# Reshaping a nanobody against a DUF3795 protein, swap by swap

The target is a DUF3795 domain-containing protein from Thermotogae.

Target sequence: MDWVSSLRGYCGIDCGECNAYKATVNKDNALKAKTAAKWNEQLGTNMKPEELTCLGCKSNVNIRYCSECHIKACNETKGTEICSDCDSYPCDQITDFLKHMPEVKALLDQLYDIRKRFSK

Starting nanobody, numbered sequentially rather than by an antibody scheme: QVQLQESGGGSVQAGGSLRLSCVASGSSFSLFIMDWYRQAPGKQRELVAGIFRSGSPEYGDFVKGRFTISRDNAKNTVYLQMDSLKPEDTAVYYCAAFPHPPHPPPFGYWGHGTQVTVSS

The predicted pose of the binder on its target:
């Protein structure tokens, strides 16, 4: 009974905490515009607010940066819901993907350890 | 770290062609969205073309039909073939690489730019 997993992305990042997701589900055009402006400043890009429409990486409505994410593609091919469910966890791809997000990696490690304890 | 180096810029008369190249350092090139941006003096930076991990291209509305983006993952290189050039295409063209979704936190890699000048 882990309803948080429906918004937790395949990589362990919480899509429910993303401002693009929040703005989309709440129909919050001001937040969408504010988020686009912030990301454009940080990235040097020129995204329009409508390009931030996103319902999470496990949906079919993603921003351009998520639609072909290699972690998403790997999980979809294997039929796993999160990288910590994969028997090969931790692999080089997820470890490199999360190298700047140690709290997310720690979460996946904890979920992996829990799964192994209940499986054995 | 990824480093990006553009080449192929220069001066050309209206109606002419140029081919821009961007060579990336690093082993993860094939996993990135690769973009070309441009910025003319006094104007906002704007997306010219992007190419997804799959090789699927994306173009800014203003360049439909005149430019072609492609990638060669074996050479860590992205190309922009620019045909039917107009004086309004005069700008500095930047290569950009986006290895992660912008959340959290967003970052990308940018080249130093190459000047394209189209004279009437």

All structures and binding effects here are model predictions, so experiments could tell a different story.

## Round 1: Ser28 and Leu31

Relative to the starting design, histidine in place of Ser28 and asparagine in place of Leu31 make the nanobody a better predicted binder. Both sit in CDR1. Ser28 has no lasting contact, whereas His28 reaches the target's Asp96. Asn31 rests against target His70 as leucine does, and adds a hydrogen bond to Gln93.

Polar side chains seem to suit this polar patch, though neither swap can be credited alone. The pair carries forward as the baseline, the design that the next swaps build on.

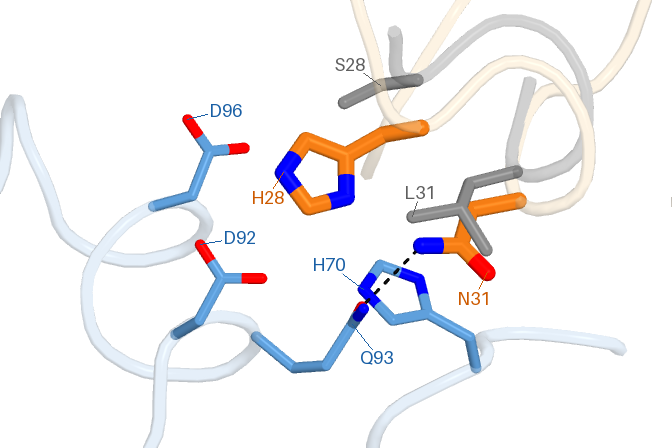
Histidine in place of Ser28 and asparagine in place of Leu31, with old side chains gray, new ones orange, and target His70, Asp92, Gln93 and Asp96 blue. Dashes in these pictures mark polar contacts in a single prediction; the text follows the consensus of the predictions, so the two can differ.

## Round 2: Phe52 and Arg53

Incorporating tyrosine in place of Phe52 and leucine in place of Arg53, both in CDR2, is predicted to reduce affinity. Tyrosine keeps phenylalanine's contacts with target Arg64 and Glu68. Leucine keeps arginine's with target Glu68 and His70, and its backbone gains a hydrogen bond to Glu68.

The contacts don't explain the drop, although removing a positive charge beside a glutamate might. The baseline stands.

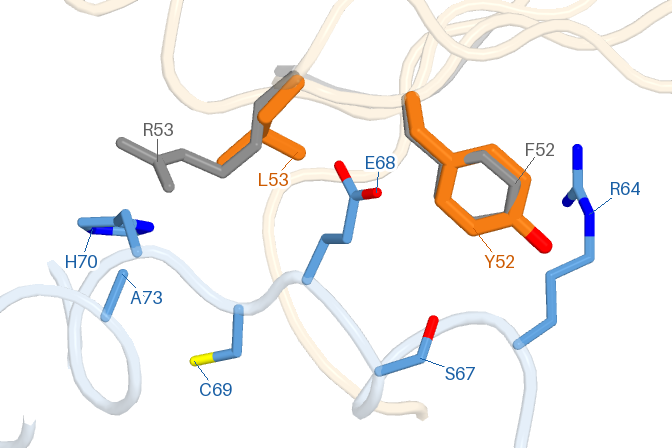
Tyrosine in place of Phe52 and leucine in place of Arg53, with target Arg64, Glu68 and His70.

## Round 3: Ser56

The calculations indicate that aspartate in place of Ser56 strongly disfavors complex formation. This CDR2 serine only grazes the target's Glu68, and aspartate makes no lasting contact. Repulsion between the carboxylates is a plausible cause, since charges interact without touching. Serine stays.

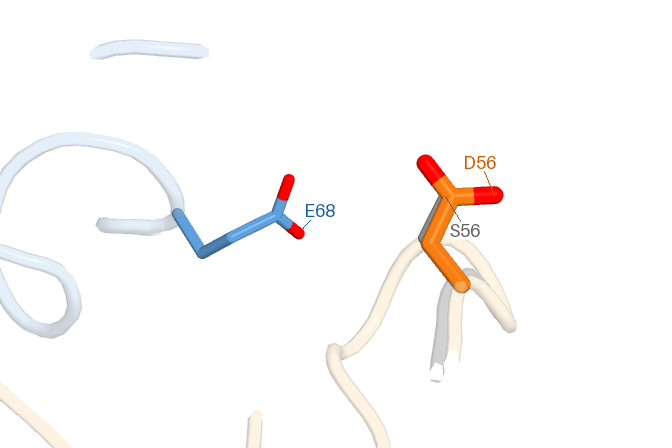
Aspartate in place of Ser56, with target Glu68.

## Round 4: Pro99

Against the baseline, leucine in place of Pro99 comes out about equivalent in predicted binding. The CDR3 proline just brushes target His70, while leucine settles against both His70 and Phe97. However, the binder's Pro101, Pro102 and Pro106 each lose some packing, which may cancel the gains. The swap is not kept.

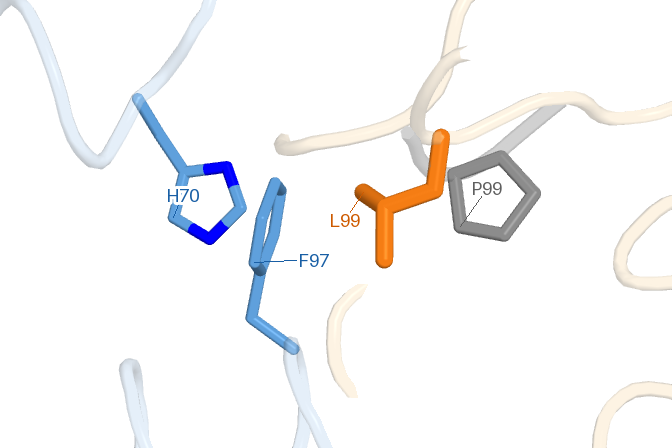
Leucine in place of Pro99, with target His70 and Phe97.

## Round 5: Pro104

In the model, phenylalanine in place of Pro104 appears to boost binding. Proline at this CDR3 position hardly reaches the target's Met101, but phenylalanine lies against Ile13, Phe97 and Met101. A large ring probably buries this hydrophobic patch more fully, outweighing the packing lost by the binder's His103 and Pro106. Phe104 joins the baseline.

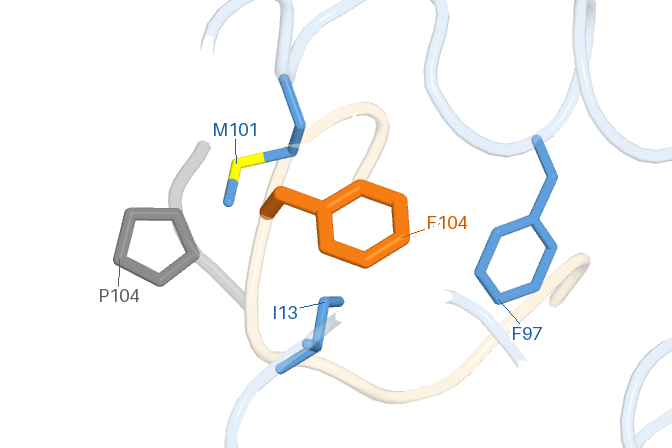
Phenylalanine in place of Pro104, with target Ile13, Phe97 and Met101.

## Round 6: Pro105

Relative to the baseline, glutamate in place of Pro105 makes the nanobody a poorer predicted binder. Either residue only skims target His100, so the contacts offer no explanation. Proline restricts the backbone and may help CDR3 hold its shape here. Pro105 remains.

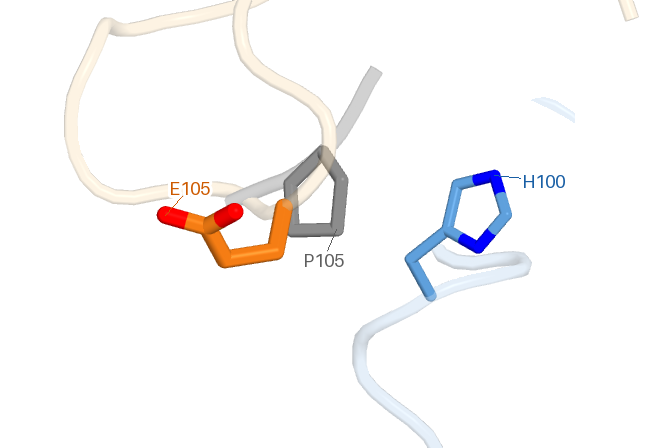
Glutamate in place of Pro105, with target His100.

## Round 7: Asp35

Putting tryptophan in place of Asp35 is expected to reduce affinity sharply. This CDR1 aspartate forms a salt bridge with the target's Arg64. Tryptophan leans on target Thr45 and Tyr65 instead, the nanobody shifts, and its Ile33 also loses touch with Arg64.

The new packing apparently cannot make up for the missing charge, the added bulk, or both. The baseline keeps aspartate.

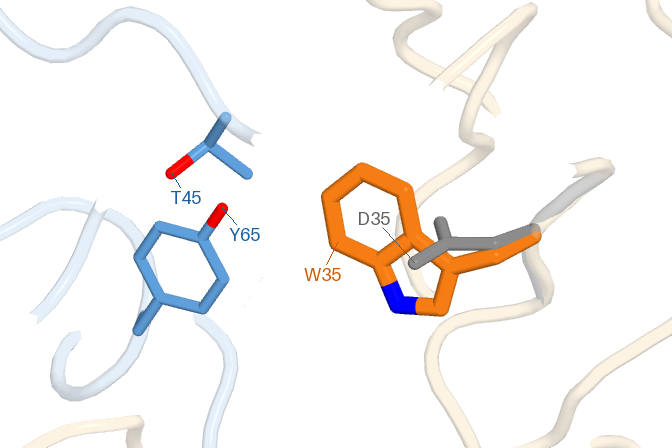
Tryptophan in place of Asp35, with target Thr45 and Tyr65 and the old binder laid onto the new pose.

## Round 8: Pro99

By calculation, asparagine in place of Pro99 favors complex formation. Where proline brushes target His70, asparagine brushes Tyr65, His70 and Phe97, too lightly to explain the gain. Elsewhere, the binder's Pro101 trades target Phe97 for Trp39, and the backbones of binder Leu47 and Arg53 gain hydrogen bonds to target Asn46 and Glu68, respectively.

Leucine also removes this proline without benefit, so the effect may lie in how asparagine in particular lets the loop settle. Asn99 enters the baseline.

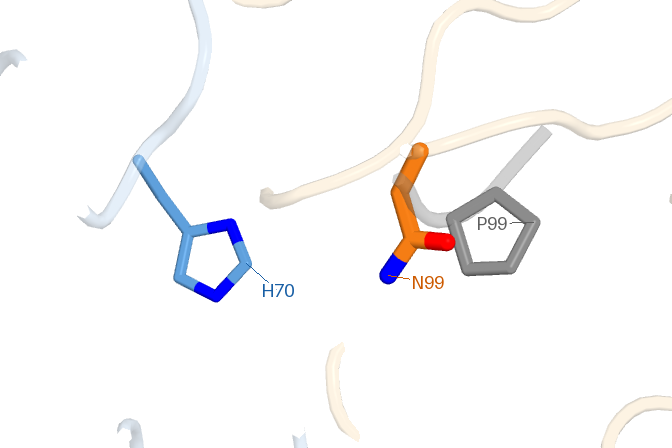
Asparagine in place of Pro99, with target His70.

## Round 9: His103

Phenylalanine in place of His103 is modelled as roughly equivalent to the baseline. At this CDR3 position, both rings sit against the target's Cys18 and Trp39. A more hydrophobic ring seems to add little when it covers the same surface, and histidine stays.

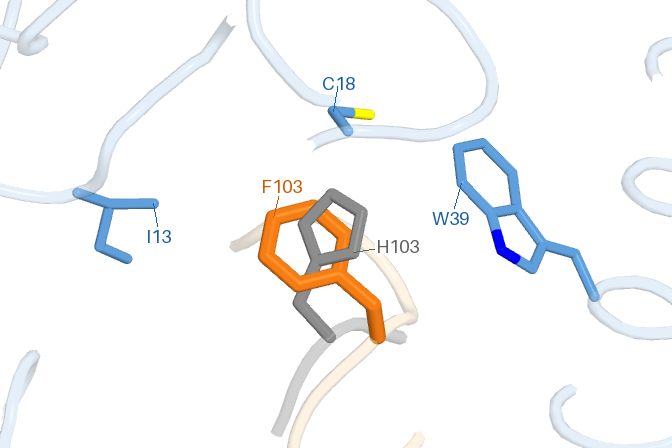
Phenylalanine in place of His103, with target Ile13, Cys18 and Trp39.

## Round 10: Glu58 and His103

Together, asparagine in place of Glu58 and leucine in place of His103 appear neutral for predicted binding. In CDR2, Glu58's salt bridge to target Arg64 gives way to a glancing contact. Leu103 keeps target Cys18 but loses Trp39.

Unless the swaps offset each other, neither lost contact seems essential, perhaps in Glu58's case because the binder's Asp35 still pairs with the arginine. The baseline is unchanged.

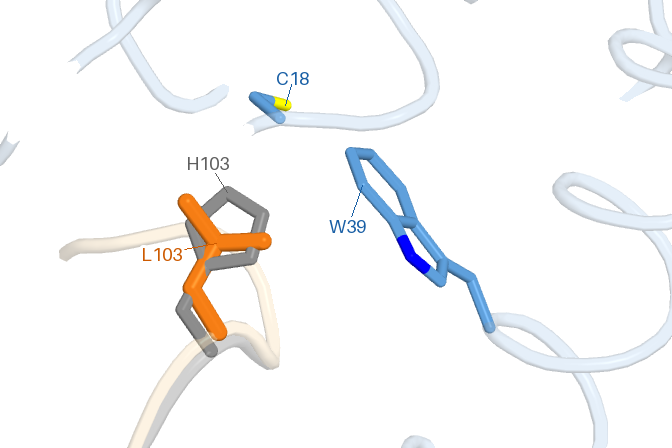
Leucine in place of His103, with target Cys18 and Trp39.

## Round 11: Ile33 and Asp35

Compared with the baseline, glutamate in place of Ile33 and glycine in place of Asp35 make a far poorer predicted binder. Ile33 in CDR1 lies against target Arg64 and Tyr65, whereas glutamate scarcely reaches Tyr65. Glycine gives up the salt bridge to Arg64, and the nanobody moves on the target.

A nearby acid apparently cannot stand in for Asp35, though the lost isoleucine packing may matter too. Both swaps are dropped.

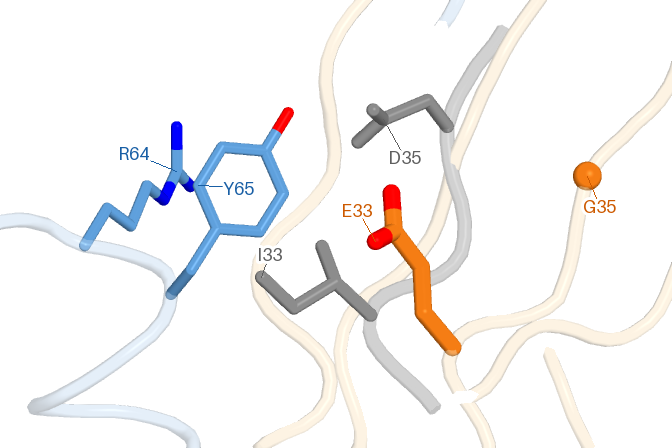
Glutamate in place of Ile33 and glycine in place of Asp35, with target Arg64 and Tyr65.

## Round 12: Ile33 and Phe52

Incorporating lysine in place of Ile33 and leucine in place of Phe52 is predicted to reduce affinity greatly. Leucine preserves phenylalanine's contacts with target Arg64 and Glu68, while lysine retains target Tyr65 but loses Arg64. The pose changes, and the binder's Asp35 loses its salt bridge.

A positive charge here could repel the target's arginine or compete for the aspartate, although the leucine may share the blame. Neither swap is kept.

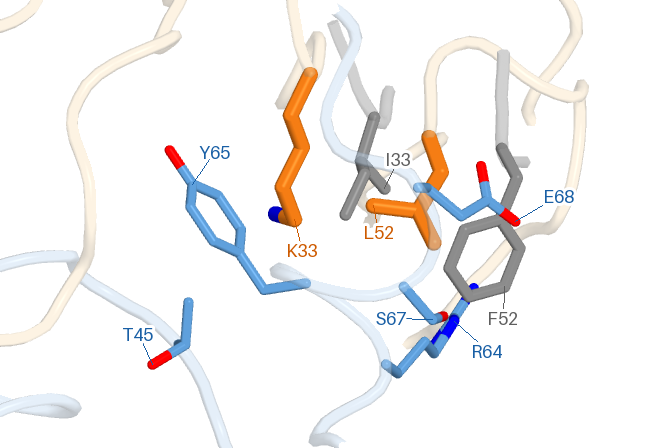
Lysine in place of Ile33 and leucine in place of Phe52, with target Arg64, Tyr65 and Glu68.

## Round 13: Phe104 and Phe107

The calculations indicate that leucine in place of Phe104 and isoleucine in place of Phe107 heavily disfavor the complex. Leu104 loses the ring's hold on target Ile13, Phe97 and Met101. Ile107 meets target His100, whereas Phe107 lightly touches Gln42 and Leu43.

These CDR3 swaps cannot be separated, but the result fits Round 5: position 104 seems to need an aromatic ring's reach as well as its hydrophobicity. Both phenylalanines remain.

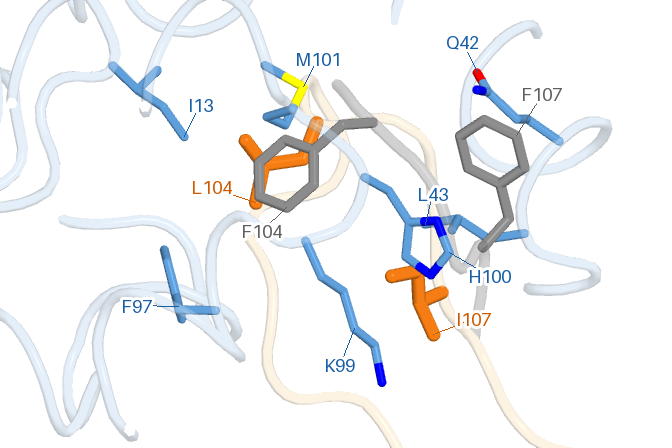
Leucine in place of Phe104 and isoleucine in place of Phe107, with target Ile13, Gln42, Leu43, Phe97, His100 and Met101.

## Round 14: Phe98 and Gly108

With tyrosine in place of both Phe98 and Gly108 in CDR3, computed binding is much weaker than the baseline's. Phe98 nestles among target Leu43, Thr45 and Tyr65, but Tyr98 keeps only Tyr65. Tyr108 presses on target Leu43 and Tyr65, where glycine merely grazes Leu43. The binder's Pro101 also comes away from target Trp39, Ile63 and Tyr65.

The extra hydroxyl, the new ring or both may crowd the loop. The baseline stands.

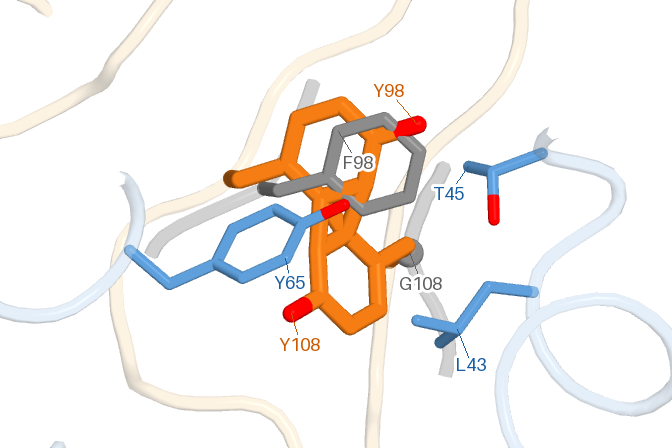
Tyrosine in place of both Phe98 and Gly108, with target Leu43, Thr45 and Tyr65.

## Round 15: Phe52

In the model, glutamine in place of Phe52 appears to be neutral. Phenylalanine rests on the target's Arg64 and Glu68. Glutamine keeps the Glu68 contact and forms hydrogen bonds to target Ser67 and the backbone of Arg64. These seem to compensate for the ring, suggesting that the position need not be aromatic. With no clear gain, Phe52 stays.

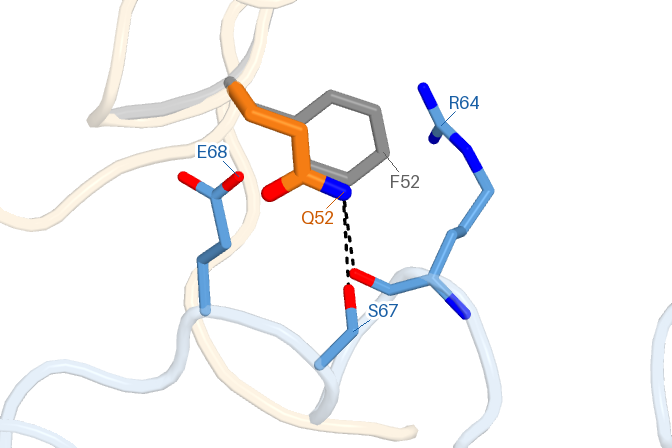
Glutamine in place of Phe52, with target Arg64, Ser67 and Glu68.

## Round 16: Phe107

Relative to the baseline, glycine in place of Phe107 gives a poorer predicted binder. Little changes directly: phenylalanine skims target Gln42 and Leu43, and glycine still skims Leu43. But the binder's Phe98 loses target Leu43 and Thr45, and its Pro101 loses target Trp39. The ring may brace CDR3 in a way that flexible glycine cannot, and it is retained.

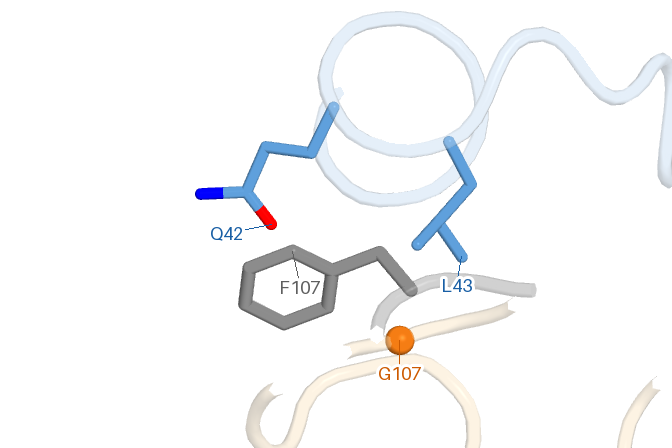
Glycine in place of Phe107, with target Gln42 and Leu43.

## The resulting design

The best design is the baseline reached in Round 8, carrying His28, Asn31, Asn99 and Phe104. It is predicted to bind far better than the starting nanobody, and its interface is modelled with confidence.

Final sequence: QVQLQESGGGSVQAGGSLRLSCVASGSHFSNFIMDWYRQAPGKQRELVAGIFRSGSPEYGDFVKGRFTISRDNAKNTVYLQMDSLKPEDTAVYYCAAFNHPPHFPPFGYWGHGTQVTVSS

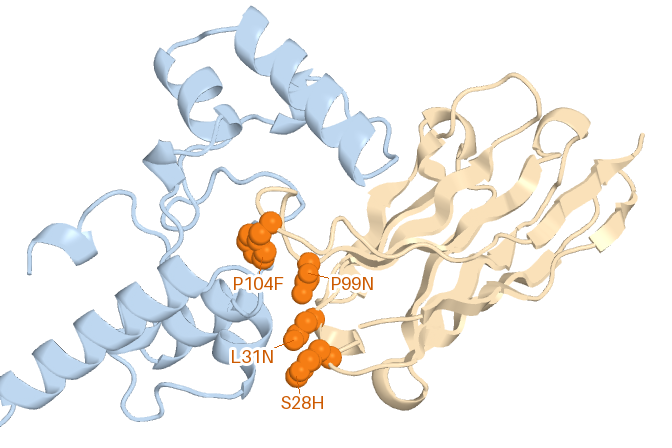
The whole final complex, with the target pale blue, the binder pale orange and the side chains that differ from the start as orange spheres.

## What this target wants from a binder

Around the target's Arg64 and Tyr65, the predictions favor aspartate at binder position 35 beside a nonpolar Ile33. Every variant that loses the Asp35 salt bridge shifts its pose and fares far worse, while the bridge from Glu58 looks more dispensable.

In CDR3, they favor a large aromatic side chain at 104 to cover target Ile13, Phe97 and Met101. Phe98 and Pro101 supply further packing, while Asn99, Pro105 and Phe107 may help by shaping the loop. In CDR1, they favor the polar pair His28 and Asn31, both hydrogen-bonded to target Gln93 in the final model. Binder positions 52 and 103 are more forgiving, accepting glutamine and phenylalanine, respectively.

The predictions argue against acids at binder positions 56 and 105, tryptophan at 35 and glycine at 107. On the less direct evidence of paired swaps, they also discourage either charge at 33, losing Arg53, shrinking Phe104, and crowding positions 98 and 108 with tyrosines.